The target was the TfoX N-terminal domain-containing protein of Maritalea myrionectae: MGKSTRVEIPDQQLAAFDHLVERFADIERKGKTSPYTSVNGHMFSLLGKDGVLGIRLSKADQATFRAQYESGDFIQHGAVMRDYVKVPDDLLLDITAMVPWFEKSHQHAQSLKPK

The starting design was a minibinder of 66 residues: QNYEAIGEFYLRLAREAKTAKEAKAALSKFRKILREAGAVGDGATEIMEMINAIEDLEEKEEKAQQ

A model of the two together, with the target as the first chain:
């Protein structure tokens, strides 16, 4: 019995995330069902099956982000993902605005002890 | 909290696994610990990272069988 698991992420969100990641030479987009990025063993962005992007940030940047975008917690499988913020869809689709936040996320993950 | 350290342990097992089956076993054990403790939310990040490791292994296994 052959199986093909289709990811139900909206094409628009998937394309936006791929375009975002392509802006960074040192970052590879991974994942089949839920695209993600990592550095030194630390995942720092995840596009969930629901098409919602979460990025990992420092505590200070989390506070700034939530204040600027009125964003909530990034929730996957019914649970809050520690240190992630939920990226609003309109921000994900605005690559100029999104790039600085993605860079902050990447730099934060780079600062963590390699695993 | 203790569940961060436990989660990191099982994540390492999943990442060091040679097969998707082994990585799935690590995830299953971690989920069981969280469920029995009533702490399912405490390991969400590690669960997602283990799922990613499993999917990477599944992709490699699929390509090796082509």
């Amino acid at each position: 019995m052959g199986k093909s698991t289709r990811v139900e992420i909206p094409d628009q969100q998937l394309a936006a995330f791929d375009h975002l990641v392509e802006r960074f030479a040192d970052i590879e987009r991974k994942g089949k069902t839920s695209p993600y990025t990592s550095v030194n063993g630390h995942m720092f962005s995840l596009l969930g099956k629901d098409g919602v992007l979460g990025i990992r940030l420092s505590k200070a940047d989390q506070a700034t982000f939530r204040a600027q975008y009125e964003s909530g917690d990034f929730i996957q499988h019914g649970a809050v993902m520690r240190d992630y913020v939920k990226v609003p869809d309109d921000l994900l689709l605005d690559i100029t605005a999104m790039v600085p936040w993605f860079e902050k996320s990447h730099q934060h993950a780079q600062s963590l002890k390699p695993k | 909290q203790n569940y961060e350290a436990i989660g990191e342990f099982y994540l390492r097992l999943a990442r060091e696994a040679k097969t998707a089956k082994e990585a799935k076993a690590a995830l299953s054990k971690f989920r069981k610990i969280l469920r029995e403790a009533g702490a399912v939310g405490d390991g969400a990040t590690e669960i997602m990272e283990m799922i990613n490791a499993i999917e990477d292994l599944e992709e490699k296994e699929e390509k090796a069988q082509q």

The site comprised a strand surface bearing target Y36, M43 and L46, bordered by loops that included K30 to S34 and Q76 to R82. The binder approached it mainly through helix 3, where A44, M48, E49 and N52 provided packing, E55 hydrogen-bonded to target T33, and E46 and E62 formed salt bridges with target R82 and K32, respectively. From helix 1, E4 reached target R82 and R15 reached target G41. All structures and binding outcomes described here were computed, and none was measured. Each mutant carried substitutions in the binder and was compared with the baseline, the best design up to that point.

The G41F mutant was assessed against the starting design, and its predicted binding was worse. Binder G41 lay in a loop that only grazed target A79 and V80, and with phenylalanine there the complex could not be modelled reliably. Glycine allows backbone conformations that other residues disfavor, and the loop may have needed that freedom.

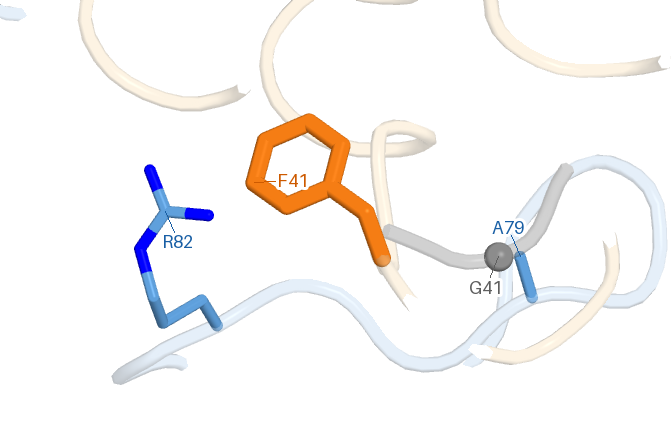
G41F laid onto the earlier pose, with the old side chain in gray, the new one in orange, and target A79 and R82 in blue. Here and below, any dashes link polar atoms that lie close in one sampled model; the text counts only contacts that most of the models share.

Relative to the baseline, the predicted hold of T45R/E46M was far looser. In helix 3, T45 had lightly touched target M81, R82 and Y84, while E46 had paired with R82. The mutant had no dependable pose. Removing an acid and adding a base beside a target arginine was plausibly unfavorable, although the two effects were not separated.

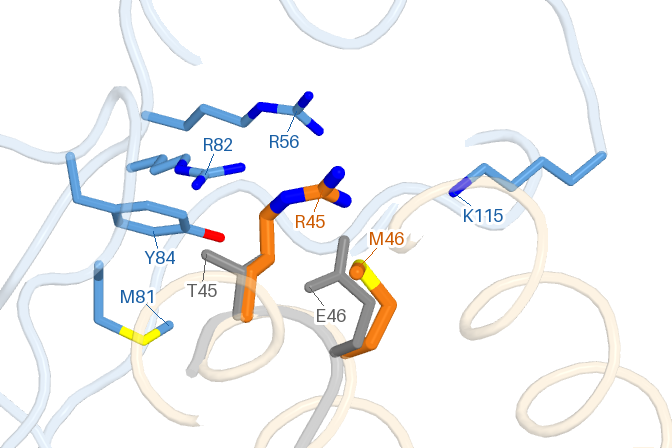
T45R/E46M with target R56, M81, R82, Y84 and K115.

M48L sent predicted binding sharply down. The methionine, in helix 3, had rested against target L46, H77 and M81, whereas the leucine mutant could not be placed with confidence. Leucine is similarly hydrophobic but shorter and branched, which suggested that shape or reach mattered here.

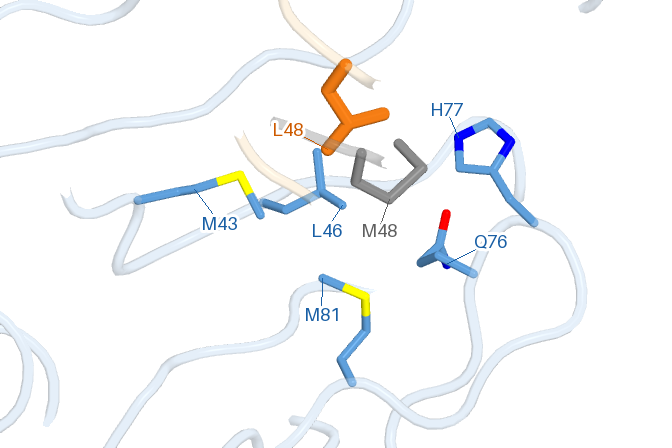
M48L with target M43, L46, H77 and M81.

For predicted binding, M48Q was highly beneficial, and it was carried forward. Glutamine kept the contact with target L46, packed against M43 in place of M81, and hydrogen-bonded to H77, against which methionine had only packed. Binder I47 also gained packing against target H77, as did binder E55 against target K32. Glutamine probably suited the position by combining a methionine-like reach with an amide able to pair with the histidine.

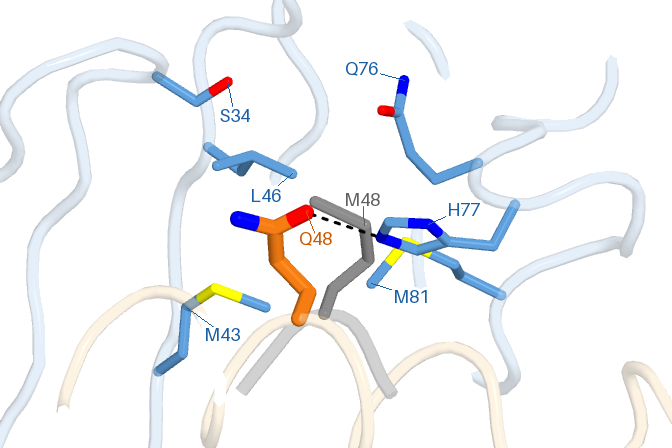
M48Q with target S34, M43, L46, H77 and M81.

The Q48S mutant was compared with this new baseline, and its modelled binding was far worse. Serine retained the hydrogen bond to target H77 and touched M81, and binder A44 gained packing against target A79, but position 48 no longer packed against target M43 and L46. The hydrogen bond alone thus appeared insufficient without a side chain long enough to cover the strand surface.

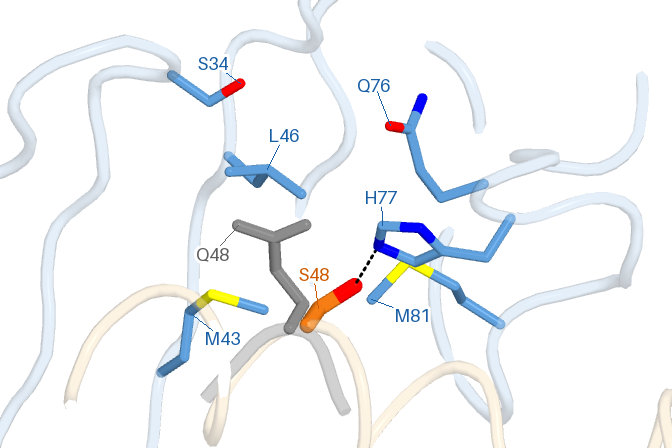
Q48S with target M43, L46, H77 and M81.

The computed hold of L11Y/E55D was much looser than that of the baseline. Position 11, in helix 1, made no consistent target contact as either residue. In helix 3, E55 had packed against target K32 and T33 and hydrogen-bonded to the backbone of both, whereas aspartate kept only the additional bond to the T33 side chain. The shorter acid may have failed to reach the loop backbone, though tyrosine could also have disturbed the binder's fold.

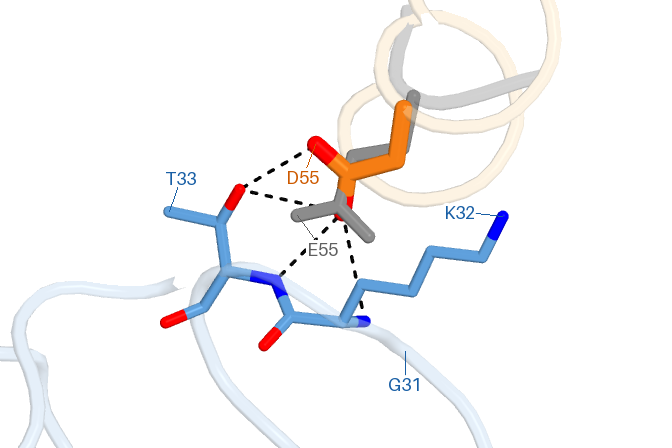
E55D with target G31, K32 and T33, the old binder laid onto the new pose.

Y10F left predicted binding about level and was not retained. Neither ring at this helix 1 position engaged the target steadily, consistent with a dispensable hydroxyl. The hydrogen bond from binder D56 to target Y36 disappeared without evident cost.

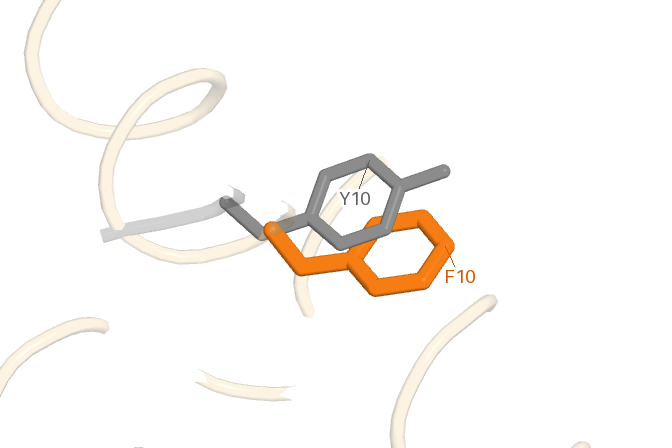
Y10F, with no target residue near enough to be drawn.

In terms of modelled binding, Q48H/E55Q was strongly detrimental. Histidine preserved the packing against target M43 and L46 and the bond to H77, adding packing against H77 and a bond to S34. Binder Q55 remained bonded to target T33 but exchanged the K32 contacts for G31 and S34. These ample contacts did not explain the decline, and this mutant alone could not assign it to either substitution.

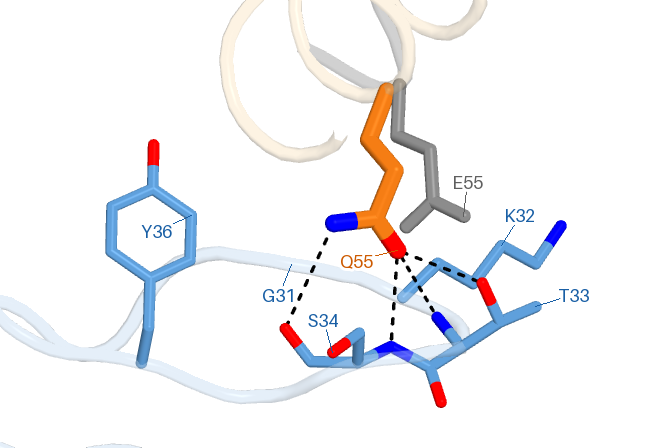
E55Q, from the Q48H/E55Q mutant, with target G31, K32, T33, S34 and Y36.

When D56E was set against the baseline, its predicted binding was judged equivalent, and the baseline stood. The longer acid in helix 3 kept the hydrogen bond to target Y36 and added a salt bridge with K30. Exposed ion pairs often yield little, since they compete with water and restrain flexible side chains, which may account for the absence of a gain.

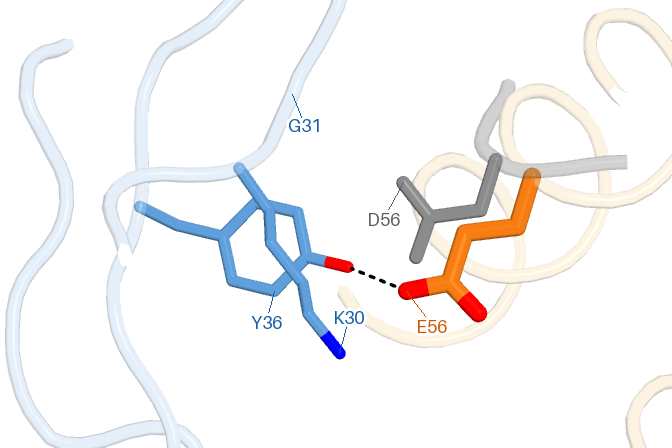
D56E with target K30, G31 and Y36.

The expected hold of R15M was neither firmer nor looser. In this baseline, R15 of helix 1 only brushed target G41 and K115, and methionine brushed G41 alone. The arginine apparently contributed little, and the substitution was not adopted.

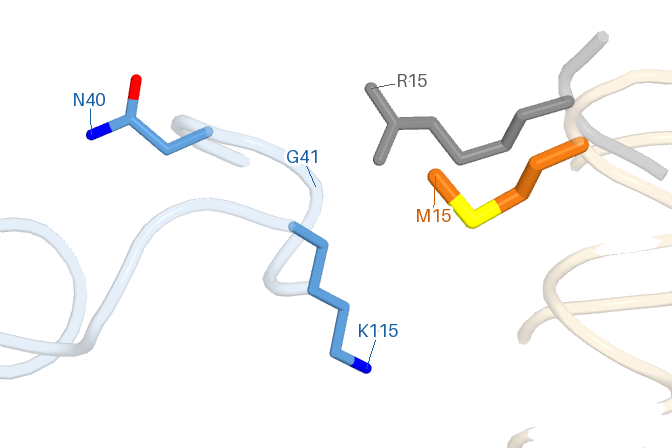
R15M with target N40, G41 and K115.

With E4I, predicted binding stayed flat, and E4 was kept. This helix 1 glutamate had packed against target R82 and formed a salt bridge with it, whereas isoleucine made only a glancing contact. The ion pair therefore seemed dispensable.

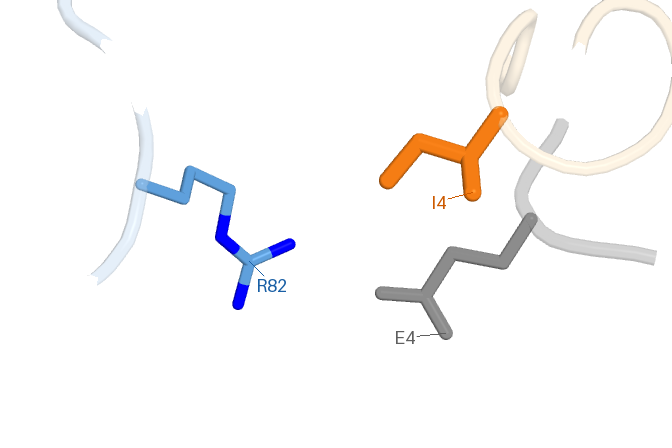
E4I with target R82.

As far as predicted binding went, I47P was detrimental. The packing of binder I47 against target H77 was lost, although binder I51 took up a contact with that histidine. Further along helix 3, E55 lost its packing against target K32 and D56 its bond to target Y36. Proline lacks the backbone hydrogen needed within a helix, so a distortion may have spread to these positions.

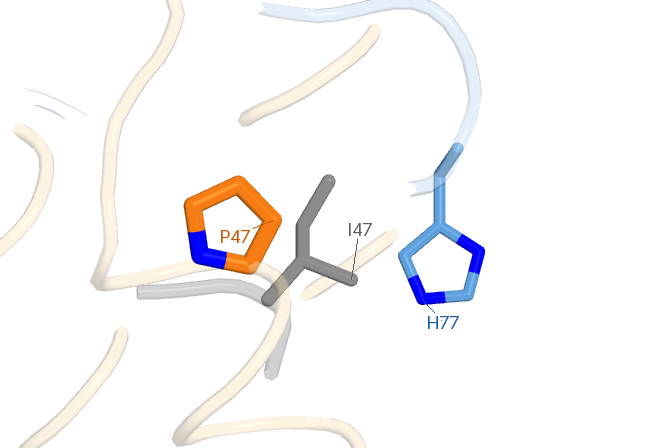
I47P with target H77.

The E58R mutant was weighed against the baseline, and its computed binding was far worse. The helix 3 glutamate had only skimmed target K32, but arginine brought a positive charge close to target R6. The pose shifted, and binder E55 lost its packing against target K32. Repulsion was a likely cause, implying that charge could matter even at a position with little direct contact.

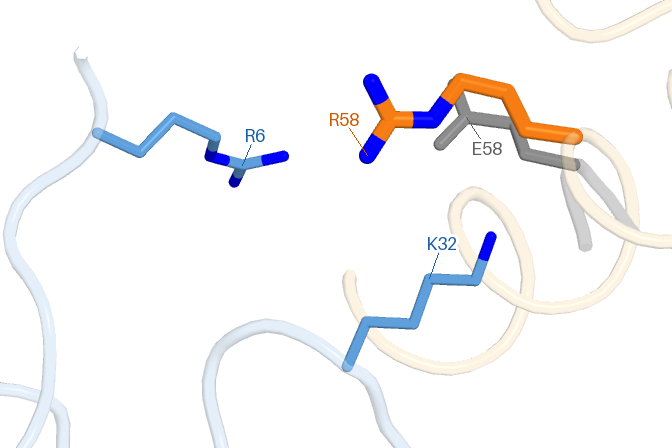
E58R with target R6 and K32.

Judged against the baseline, T45W/Q48Y had a looser predicted hold. Tryptophan exchanged the threonine's contact with target M81 for packing against G41 and M43 and a hydrogen bond to S38. Tyrosine lay against target S34, Y36, M43 and L46 but made no bond to H77. The binder moved, gaining contacts with target A79 and K115, while binder I47, E49 and E55 lost contacts with target H77, M43 and the T33 backbone, respectively. Together, the two large rings seemed to displace helix 3.

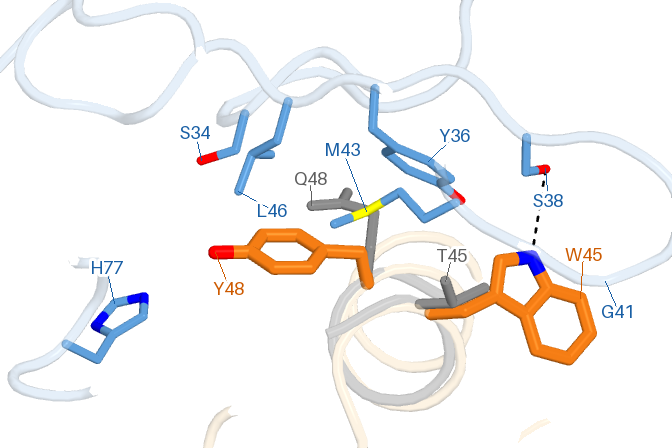
T45W/Q48Y with target Y36, S38, M43, L46 and H77, the old binder laid onto the new pose.

Q48V/E58W brought modelled binding steeply down. No reliable pose remained, where Q48 had engaged target M43, L46 and H77 and E58 had grazed target K32. Valine is short and has no polar group for the histidine, while tryptophan replaced an acid with bulk near a lysine; either or both could have been responsible.

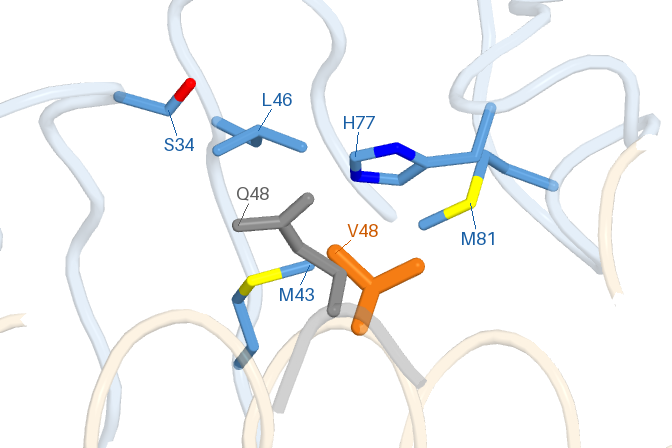
Q48V with target S34, M43, L46, H77 and M81.

For predicted binding, E55Q alone was beneficial, and it entered the baseline. Glutamate had engaged target K32 and T33, whereas glutamine packed against G31 and S34 and hydrogen-bonded to the backbone of T33 and S34. Binder E59 took over the packing and backbone bond with target K32, although binder R15 came near the like-charged target K115. An amide both donates and accepts hydrogen bonds, which may have suited the loop backbone. The result also implicated histidine in the decline of Q48H/E55Q, perhaps because its rigid ring fitted poorly.

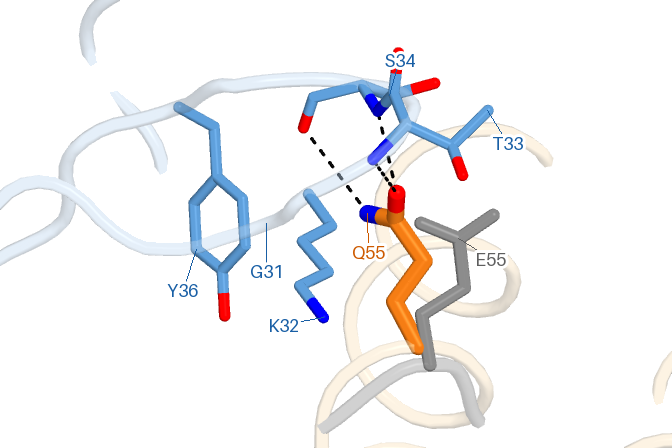
E55Q with target G31, K32, T33, S34 and Y36.

The D56E mutant was assessed against the baseline now containing Q55, and its predicted binding was far worse. Glutamate again kept the bond to target Y36, but this time formed no salt bridge with K30. Binder Q55 gained a hydrogen bond to target T33 and lost its packing against S34. These modest changes did not fully explain so large a decline, but the contrast with the earlier neutral result suggested that binder positions 55 and 56 were coupled.

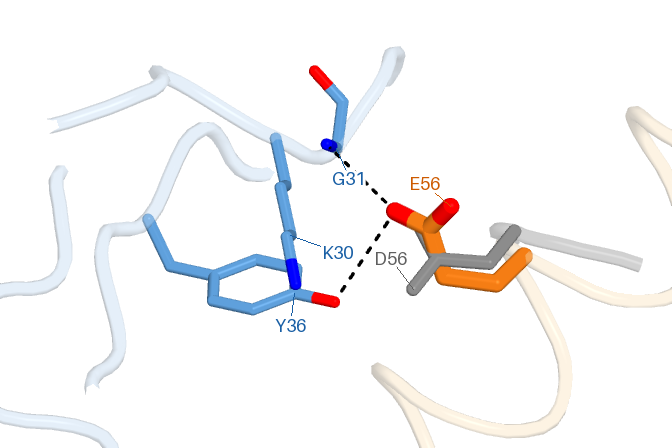
D56E in the Q55 background, with target K30, G31 and Y36.

Relative to the baseline, the modelled hold of D42K/I51E was firmer, and both substitutions were kept. Loop position 42 had no steady target contact before or after. In helix 3, I51 had scarcely reached target S34 and H77, whereas glutamate packed against H77; binder E59 meanwhile lost its bond to the backbone of target K32. A flexible acid may have been a better neighbor for the histidine, but an indirect contribution from D42K could not be excluded.

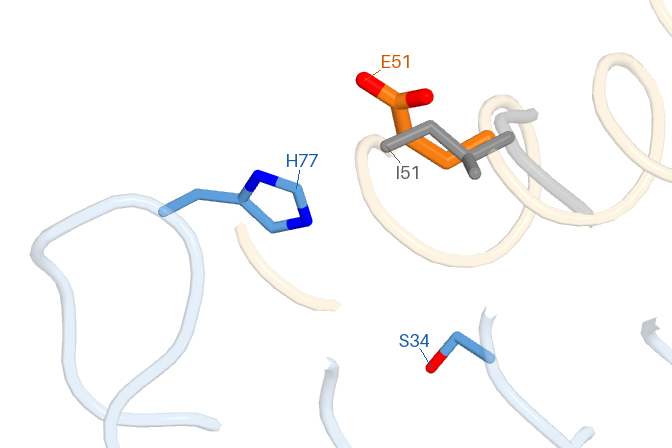
I51E with target S34 and H77.

The best design overall was D42K/M48Q/I51E/E55Q, which had a confidently modelled interface and far better predicted binding than the start: QNYEAIGEFYLRLAREAKTAKEAKAALSKFRKILREAGAVGKGATEIQEMENAIQDLEEKEEKAQQ

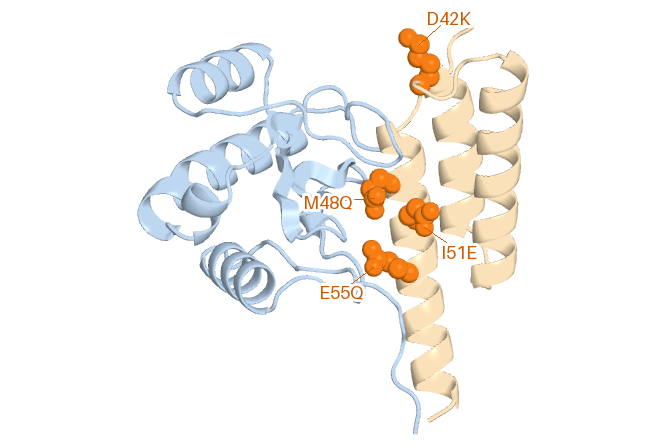
The final complex, with the target in pale blue, the binder in pale orange, and side chains differing from the start as orange spheres.

Taken together, the predictions favored an interface carried by helix 3, with glutamine at binder positions 48 and 55. Position 48 called for a slender side chain long enough to pack against target M43 and L46, with a polar tip for H77; position 55 called for an amide reaching the backbone of target T33 and S34. Around them, binder I47 and E51 flanked target H77, though E51 was tested only alongside K42. Binder A44 met target A79, binder E49 met target M43 and K115, and binder N52 and D56 met target Y36, with aspartate preferred once Q55 was present. The acids E59 and E62 faced target K32, and E8 paired with target K115, while binder positions 4, 10 and 15 tolerated the substitutions tried.

The predictions disfavored short or branched aliphatic side chains at binder position 48, as well as the double mutants with rings there. They also argued against proline at 47, phenylalanine in place of the loop glycine at 41, and positive charge near the target's arginines, most clearly at 58.